# Editing a minibinder against bacterial acylphosphatase

The target is a bacterial acylphosphatase: MNVDAFEVRVRGRVHGVCFRASTRRAAPELGLVGWVRDEADGSVAMHVHGPPGALEQFQAWTHRGPPGARVDTVEVASVAVESRLETFEVRR

The starting design is a 91-residue minibinder: DEEKEMEKKFDEKIKELKKFLEENKNSPLYKELQLIIEDLELDFEDAVKNYRKNGVSLKEAFKKAIEQNKEYAASSPLTSYIFKVIERVVQ

All structures here are computed, and every effect on binding is a prediction drawn from them, not a measurement.

## 1. K49Q

Lys49, on the binder's second helix, rests against target Arg92, pairing two positive charges. Relative to the starting design, K49Q is predicted to bind better and becomes the working design. Gln49 only grazes Arg92, and binder Asp39 loses its salt bridge to target Arg20. Relief of charge repulsion likely explains the gain.

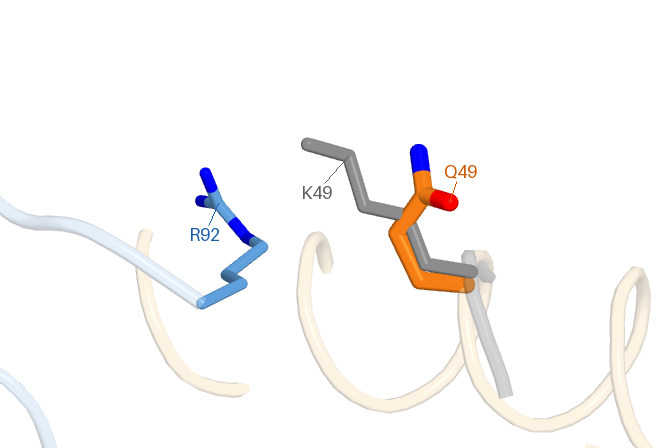
K49Q beside target Arg92, with the old side chain gray, the new one orange and target residues blue. Here and below, any dashes link polar atoms that lie close in one sampled model; the text follows the consensus of the predictions, so the two can differ.

## 2. L35D

Binder Leu35, also on helix 2, packs against target Cys18 and Ala21. With L35D present, the binder's hold is predicted to loosen greatly, and the edit is dropped. No reliable pose emerges. In these surroundings, a carboxylate may be a poor substitute for the nonpolar contact.

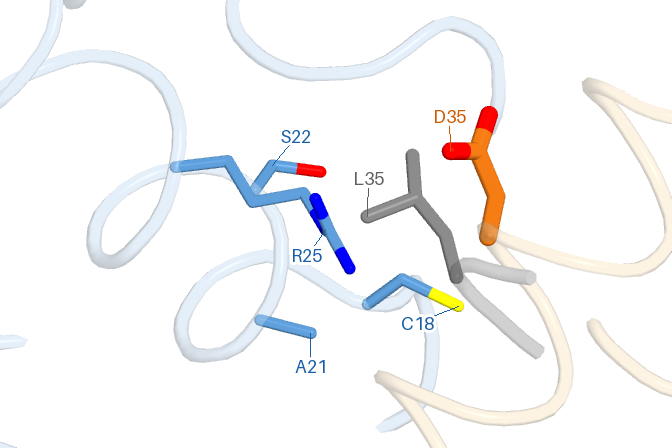
L35D, overlaid on the earlier design's pose, with target Cys18, Ala21, Ser22 and Arg25.

## 3. Q68I+N69K

On binder helix 3, Gln68 and Asn69 brush the target loop at Gly16, and Asn69 also brushes Cys18. The variant's predicted affinity increases, and both edits enter the working design. Ile68 packs on Gly16, while Lys69 hydrogen-bonds to its backbone. Binder Asp39 gains a hydrogen bond to the Cys18 backbone and contact with target Ala21. A closer grip on the loop probably helps, though neither edit can be credited alone.

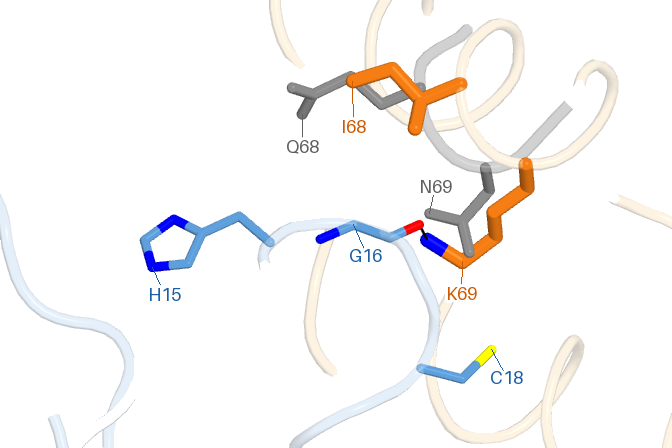
Q68I and N69K beside target His15, Gly16 and Cys18.

## 4. I36S+Q49K

Binder Ile36 lightly touches target Cys18, as Gln49 does target Arg92. Set against the working design, the variant's predicted affinity comes out behind, and it is discarded. Both new residues keep only faint contacts, while binder Asp39 trades its Cys18 hydrogen bond and Ala21 contact for a salt bridge to target Arg20. Restoring positive charge near Arg92 may hurt, but Ser36 could also contribute.

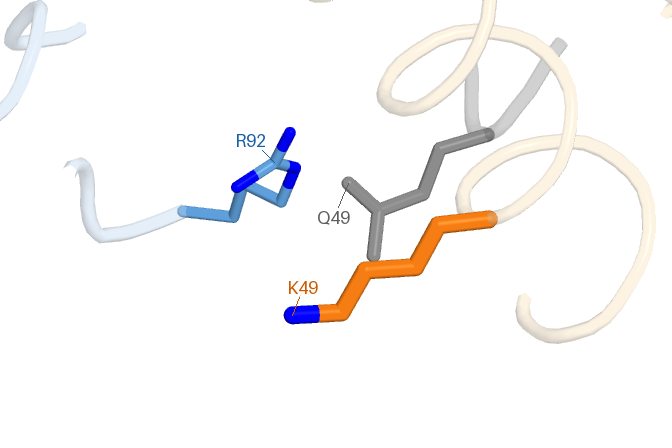
Q49K beside target Arg92.

## 5. L42S

Binder Leu42 sits on helix 2, packed against target Arg20, Ala21 and Val90. Relative to the working design, L42S is predicted to bind far worse and is not kept. Ser42 scarcely reaches Arg20 and Val90. A small polar side chain likely leaves this nonpolar patch unfilled.

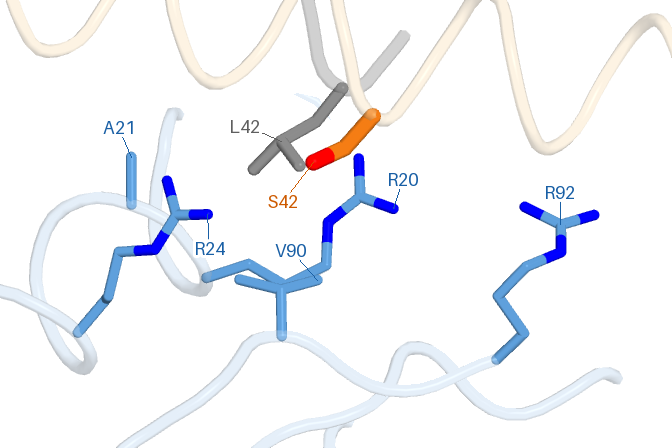
L42S with target Arg20, Ala21, Arg24, Val90 and Arg92.

## 6. D46Y

Binder Asp46 forms a salt bridge with target Arg20, although it lies near the like-charged target Asp38. Once D46Y is present, the modeled hold loosens sharply, so Asp46 stays. Tyr46 makes only glancing contact with Arg20. The lost salt bridge apparently outweighs any relief from repulsion.

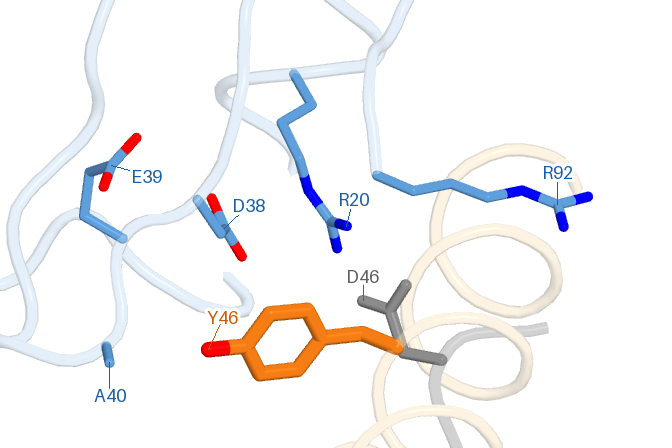
D46Y with target Arg20, Asp38, Glu39, Ala40 and Arg92.

## 7. L42W+Q49E

Binder Leu42 covers target Arg20, Ala21 and Val90, while Gln49 skims target Arg92. The variant's predicted affinity falls steeply, and neither edit is kept. Trp42 retains leucine's partners and adds target Arg24, but binder Asp39 slips off Ala21. Glu49 finds no stable partner. The contacts do not clearly explain the loss, though the bulky indole may disturb the fit.

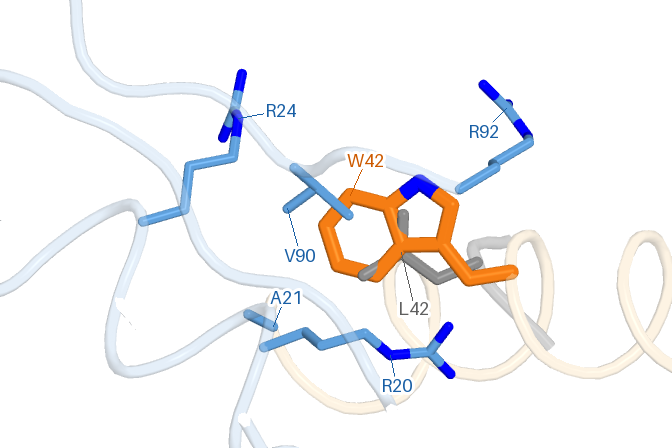
L42W with target Arg20, Ala21, Arg24, Val90 and Arg92.

## 8. L42K

This edit puts a charged residue where binder Leu42 meets target Arg20, Ala21 and Val90. Its predicted affinity comes out far behind that of the working design, which keeps leucine. The variant has no dependable pose. Lysine plausibly suits neither the nonpolar patch nor the arginines around it.

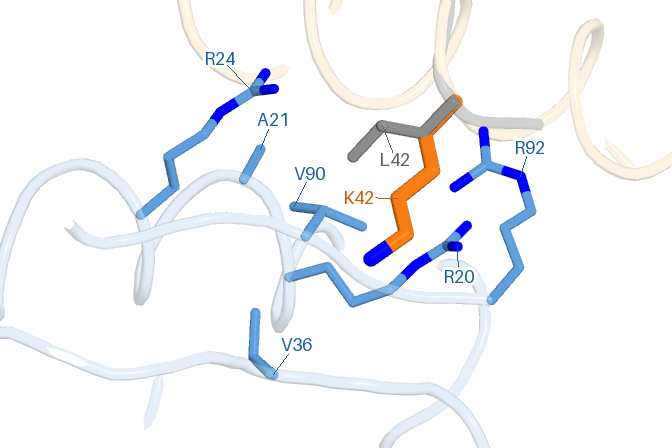
L42K, overlaid on the earlier design's pose, with target Arg20, Ala21, Arg24, Val36, Val90 and Arg92.

## 9. L35Y+Y72E

Binder Leu35 now lies against target Ala21 and Arg25, and Tyr72, on helix 3, against target Val17, Cys18 and Gly68. Relative to the working design, the variant is expected to bind much worse and is set aside. Tyr35 spreads over target Cys18, Ser22, Arg25, Pro66 and Pro67, and Glu72 forms a salt bridge with target Arg13. However, binder Gln34 and Asp39 lose their hydrogen bonds to Arg25 and Cys18, respectively. The new contacts may cost the original fit, with either edit potentially responsible.

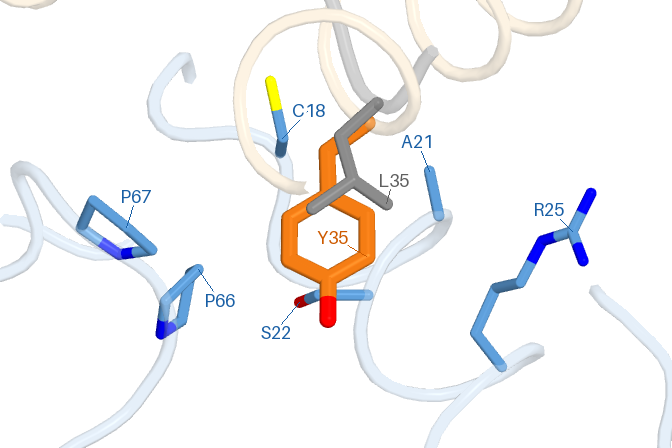
L35Y with target Cys18, Ala21, Ser22, Arg25, Pro66 and Pro67.

## 10. L35I+I68W

Binder Leu35 contacts target Ala21 and Arg25, and Ile68 contacts target Gly16. With both edits present, the binder's hold is expected to stay about the same, and the working design is unchanged. Ile35 packs on target Cys18 and Arg25, and Trp68 remains on Gly16. Similar nonpolar contacts probably do similar work, although opposing effects could cancel.

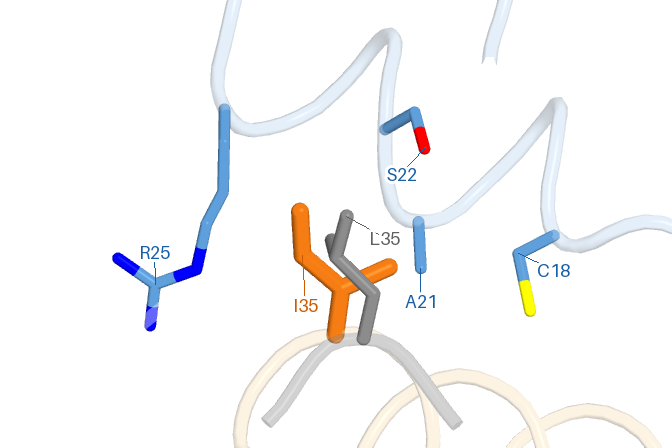
L35I with target Cys18, Ala21, Ser22 and Arg25.

## 11. E38S

Binder Glu38, on helix 2, forms a salt bridge with target Arg25. The E38S variant's predicted affinity drops markedly, so glutamate remains. Ser38 only brushes target Ala21 and Arg24. Serine likely lacks both the reach and the charge to engage this arginine-rich helix.

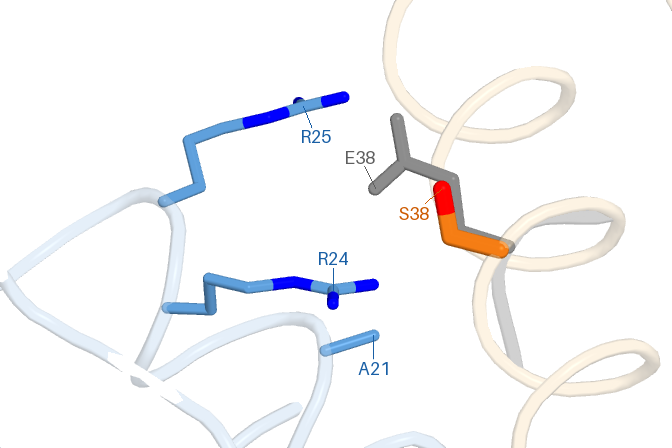
E38S with target Ala21, Arg24 and Arg25.

## 12. Q34G+L35D

Binder Gln34 hydrogen-bonds to and packs on target Arg25, while Leu35 rests on Ala21 and Arg25. Set against the working design, the variant's predicted affinity comes out ahead, and both edits are carried forward. Gly34 makes no lasting contact. Asp35 packs on target Ala21 and Ser22 and takes over the Arg25 salt bridge from binder Glu38, while binder Lys31 moves against Arg25.

L35D alone was strongly unfavorable in variant 2, so its effect appears to depend on context. Removing the Gln34 side chain may let Asp35 pair with Arg25, but the helix 3 edits acquired since then could also matter.

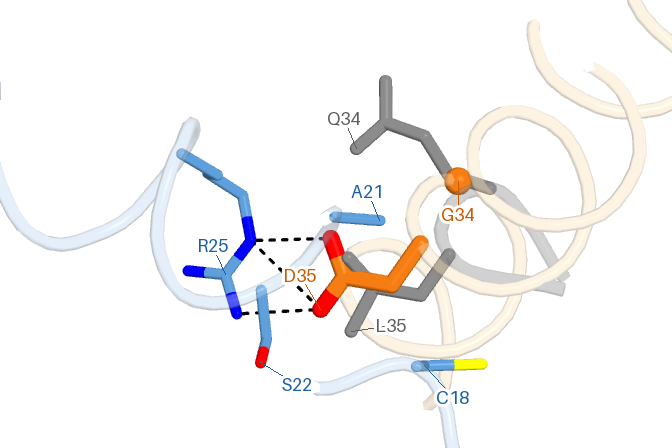
Q34G and L35D with target Cys18, Ala21, Ser22 and Arg25.

## 13. D39E+Y72F

Binder Asp39 hydrogen-bonds to the backbone of target Cys18 and packs on Cys18 and Ala21. Binder Tyr72 now lies on target Arg13 and Val17. Relative to the working design, the variant is predicted to bind worse and is not adopted. Phe72 keeps tyrosine's contacts. Glu39 gains a salt bridge to target Arg20, but its hydrogen bond shifts to the Ala21 backbone and it approaches target Asp38. The longer acid may fit less well, though the missing tyrosine hydroxyl cannot be ruled out.

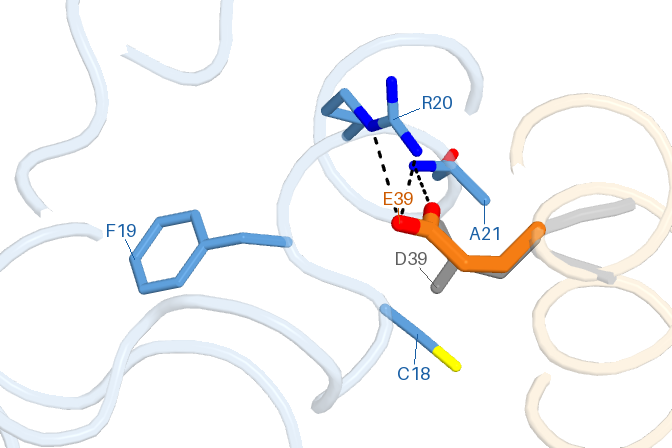
D39E with target Cys18, Phe19, Arg20 and Ala21.

## 14. D39L

Leucine replaces binder Asp39, which sits against target Cys18 and Ala21. With D39L present, the hold is predicted to loosen severely, and the edit is dropped. No trustworthy pose is found. Leucine resembles aspartate in shape but cannot hydrogen-bond through its side chain, which likely leaves the Cys18 backbone without a partner.

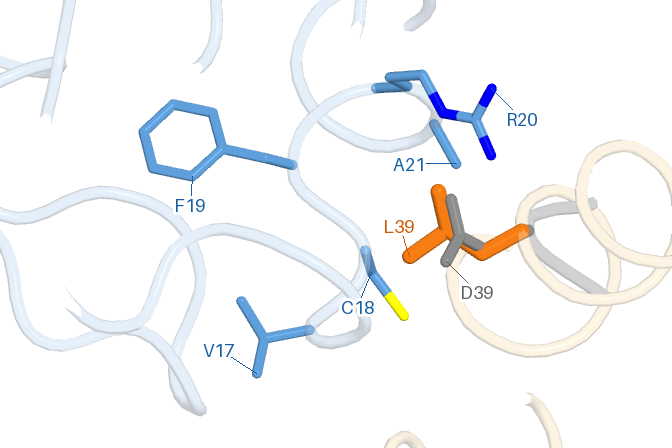
D39L, overlaid on the earlier design's pose, with target Val17, Cys18, Phe19, Arg20 and Ala21.

## 15. D39Y

An aromatic residue replaces binder Asp39 at the same Cys18 and Ala21 site on the target. The variant's computed affinity decreases greatly, and aspartate stays. The pose is again uncertain. Tyrosine can hydrogen-bond, but it is uncharged and probably too large for a site that seems to favor a short acid.

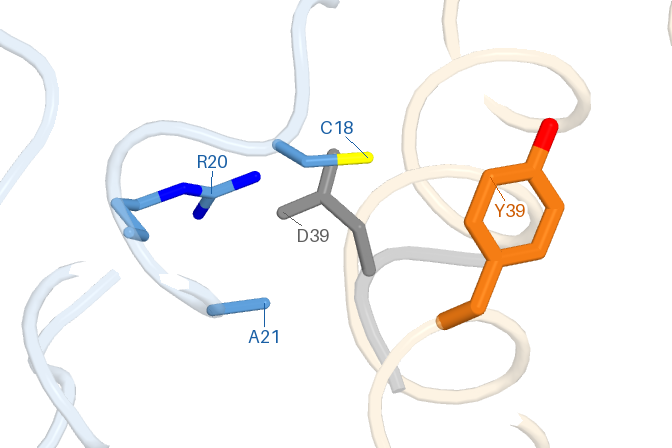
D39Y with target Cys18, Arg20 and Ala21.

## 16. I36L+L42V

Binder Ile36 now packs on target Cys18, and Leu42 on target Arg20, Ala21 and Val90. The variant's predicted affinity comes out far behind the working design's, and both edits are discarded. No convincing pose is obtained. Valine is shorter than leucine and less favorable in a helix, so it may underfill the patch, but its effect cannot be separated from that of Leu36.

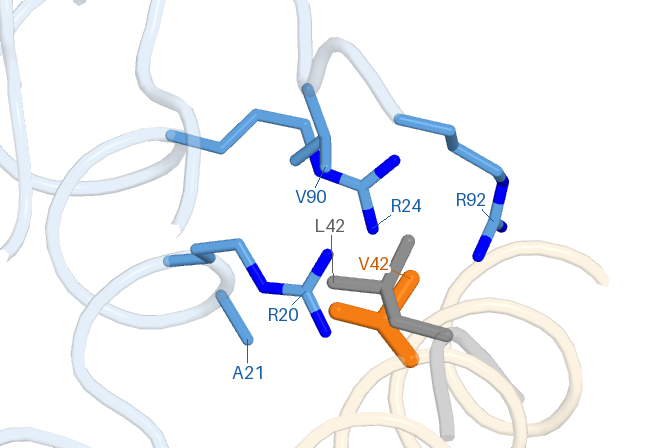
L42V with target Arg20, Ala21, Arg24, Val90 and Arg92.

## 17. D43W+D46E

Binder Asp43 and Asp46 both form salt bridges with target Arg20, and Asp46 also pairs with target Arg92. Relative to the working design, the variant is expected to bind far worse and is not kept. Trp43 only grazes target Gly16 and Arg20, and Glu46 retains just the Arg20 bridge. Binder Asp39 loses its Cys18 hydrogen bond, and Ile68 leaves Gly16. Together the edits seem to disrupt both the charge network and the grip on the loop.

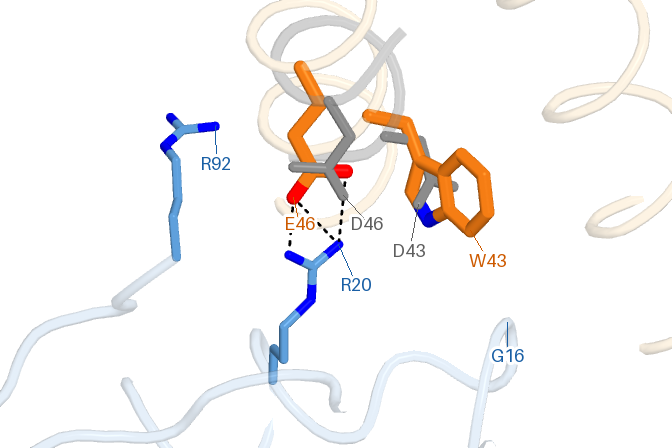
D43W and D46E with target Gly16, Arg20 and Arg92.

## 18. K31E

Binder Lys31, on helix 2, lies against the like-charged target Arg25. With K31E present, the hold is predicted to remain about the same, so the working design keeps lysine. Glu31 forms a salt bridge with Arg25 but sits near target Glu29. The new attraction and repulsion may roughly cancel.

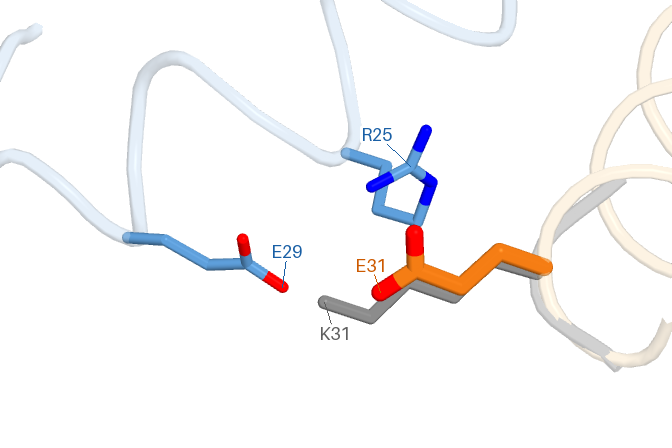
K31E with target Arg25 and Glu29.

## The final design and what the target favors

The best design overall is variant 12, which carries Q34G+L35D+K49Q+Q68I+N69K. It has a confidently modeled interface and is predicted to bind far better than the starting design.

Its sequence is: DEEKEMEKKFDEKIKELKKFLEENKNSPLYKELGDIIEDLELDFEDAVQNYRKNGVSLKEAFKKAIEIKKEYAASSPLTSYIFKVIERVVQ

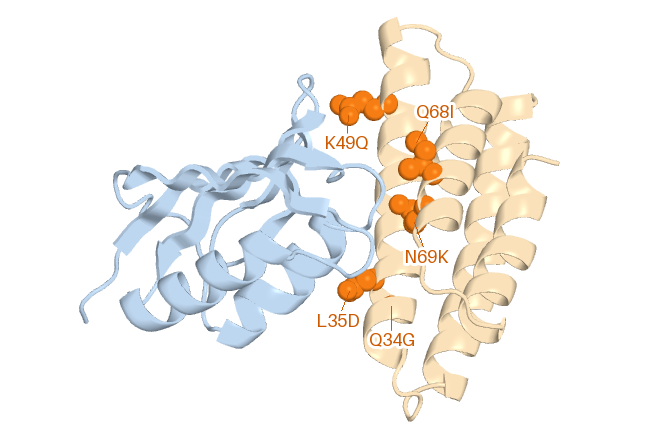
The final complex, with the target pale blue, the binder pale orange and side chains that differ from the start as orange spheres.

The predictions favor an acidic face on binder helix 2 that meets the target's arginines. Asp35 pairs with Arg25, Glu38 with Arg24, Asp43 and Asp46 with Arg20, and Glu45 and Asp46 with Arg92. Asp35 is favored only alongside Gly34 and the helix 3 edits. Position 49 does better with glutamine than lysine, while position 31 accepts either charge.

Two central binder positions appear to need an exact fit: a short acid at 39 for the target's Cys18 backbone, and leucine at 42 for the patch formed by Arg20, Ala21 and Val90. On helix 3, the predictions favor a nonpolar residue at 68 together with Lys69 against the target's Gly16 loop, with Tyr72 retained over Arg13 and Val17.

The changes to avoid are removing the acids at binder positions 38, 39 and 46, and placing small, charged or bulky residues at 42. Extra contacts or salt bridges do not ensure a predicted gain, particularly when Asp39 loses its hydrogen bond to the target loop.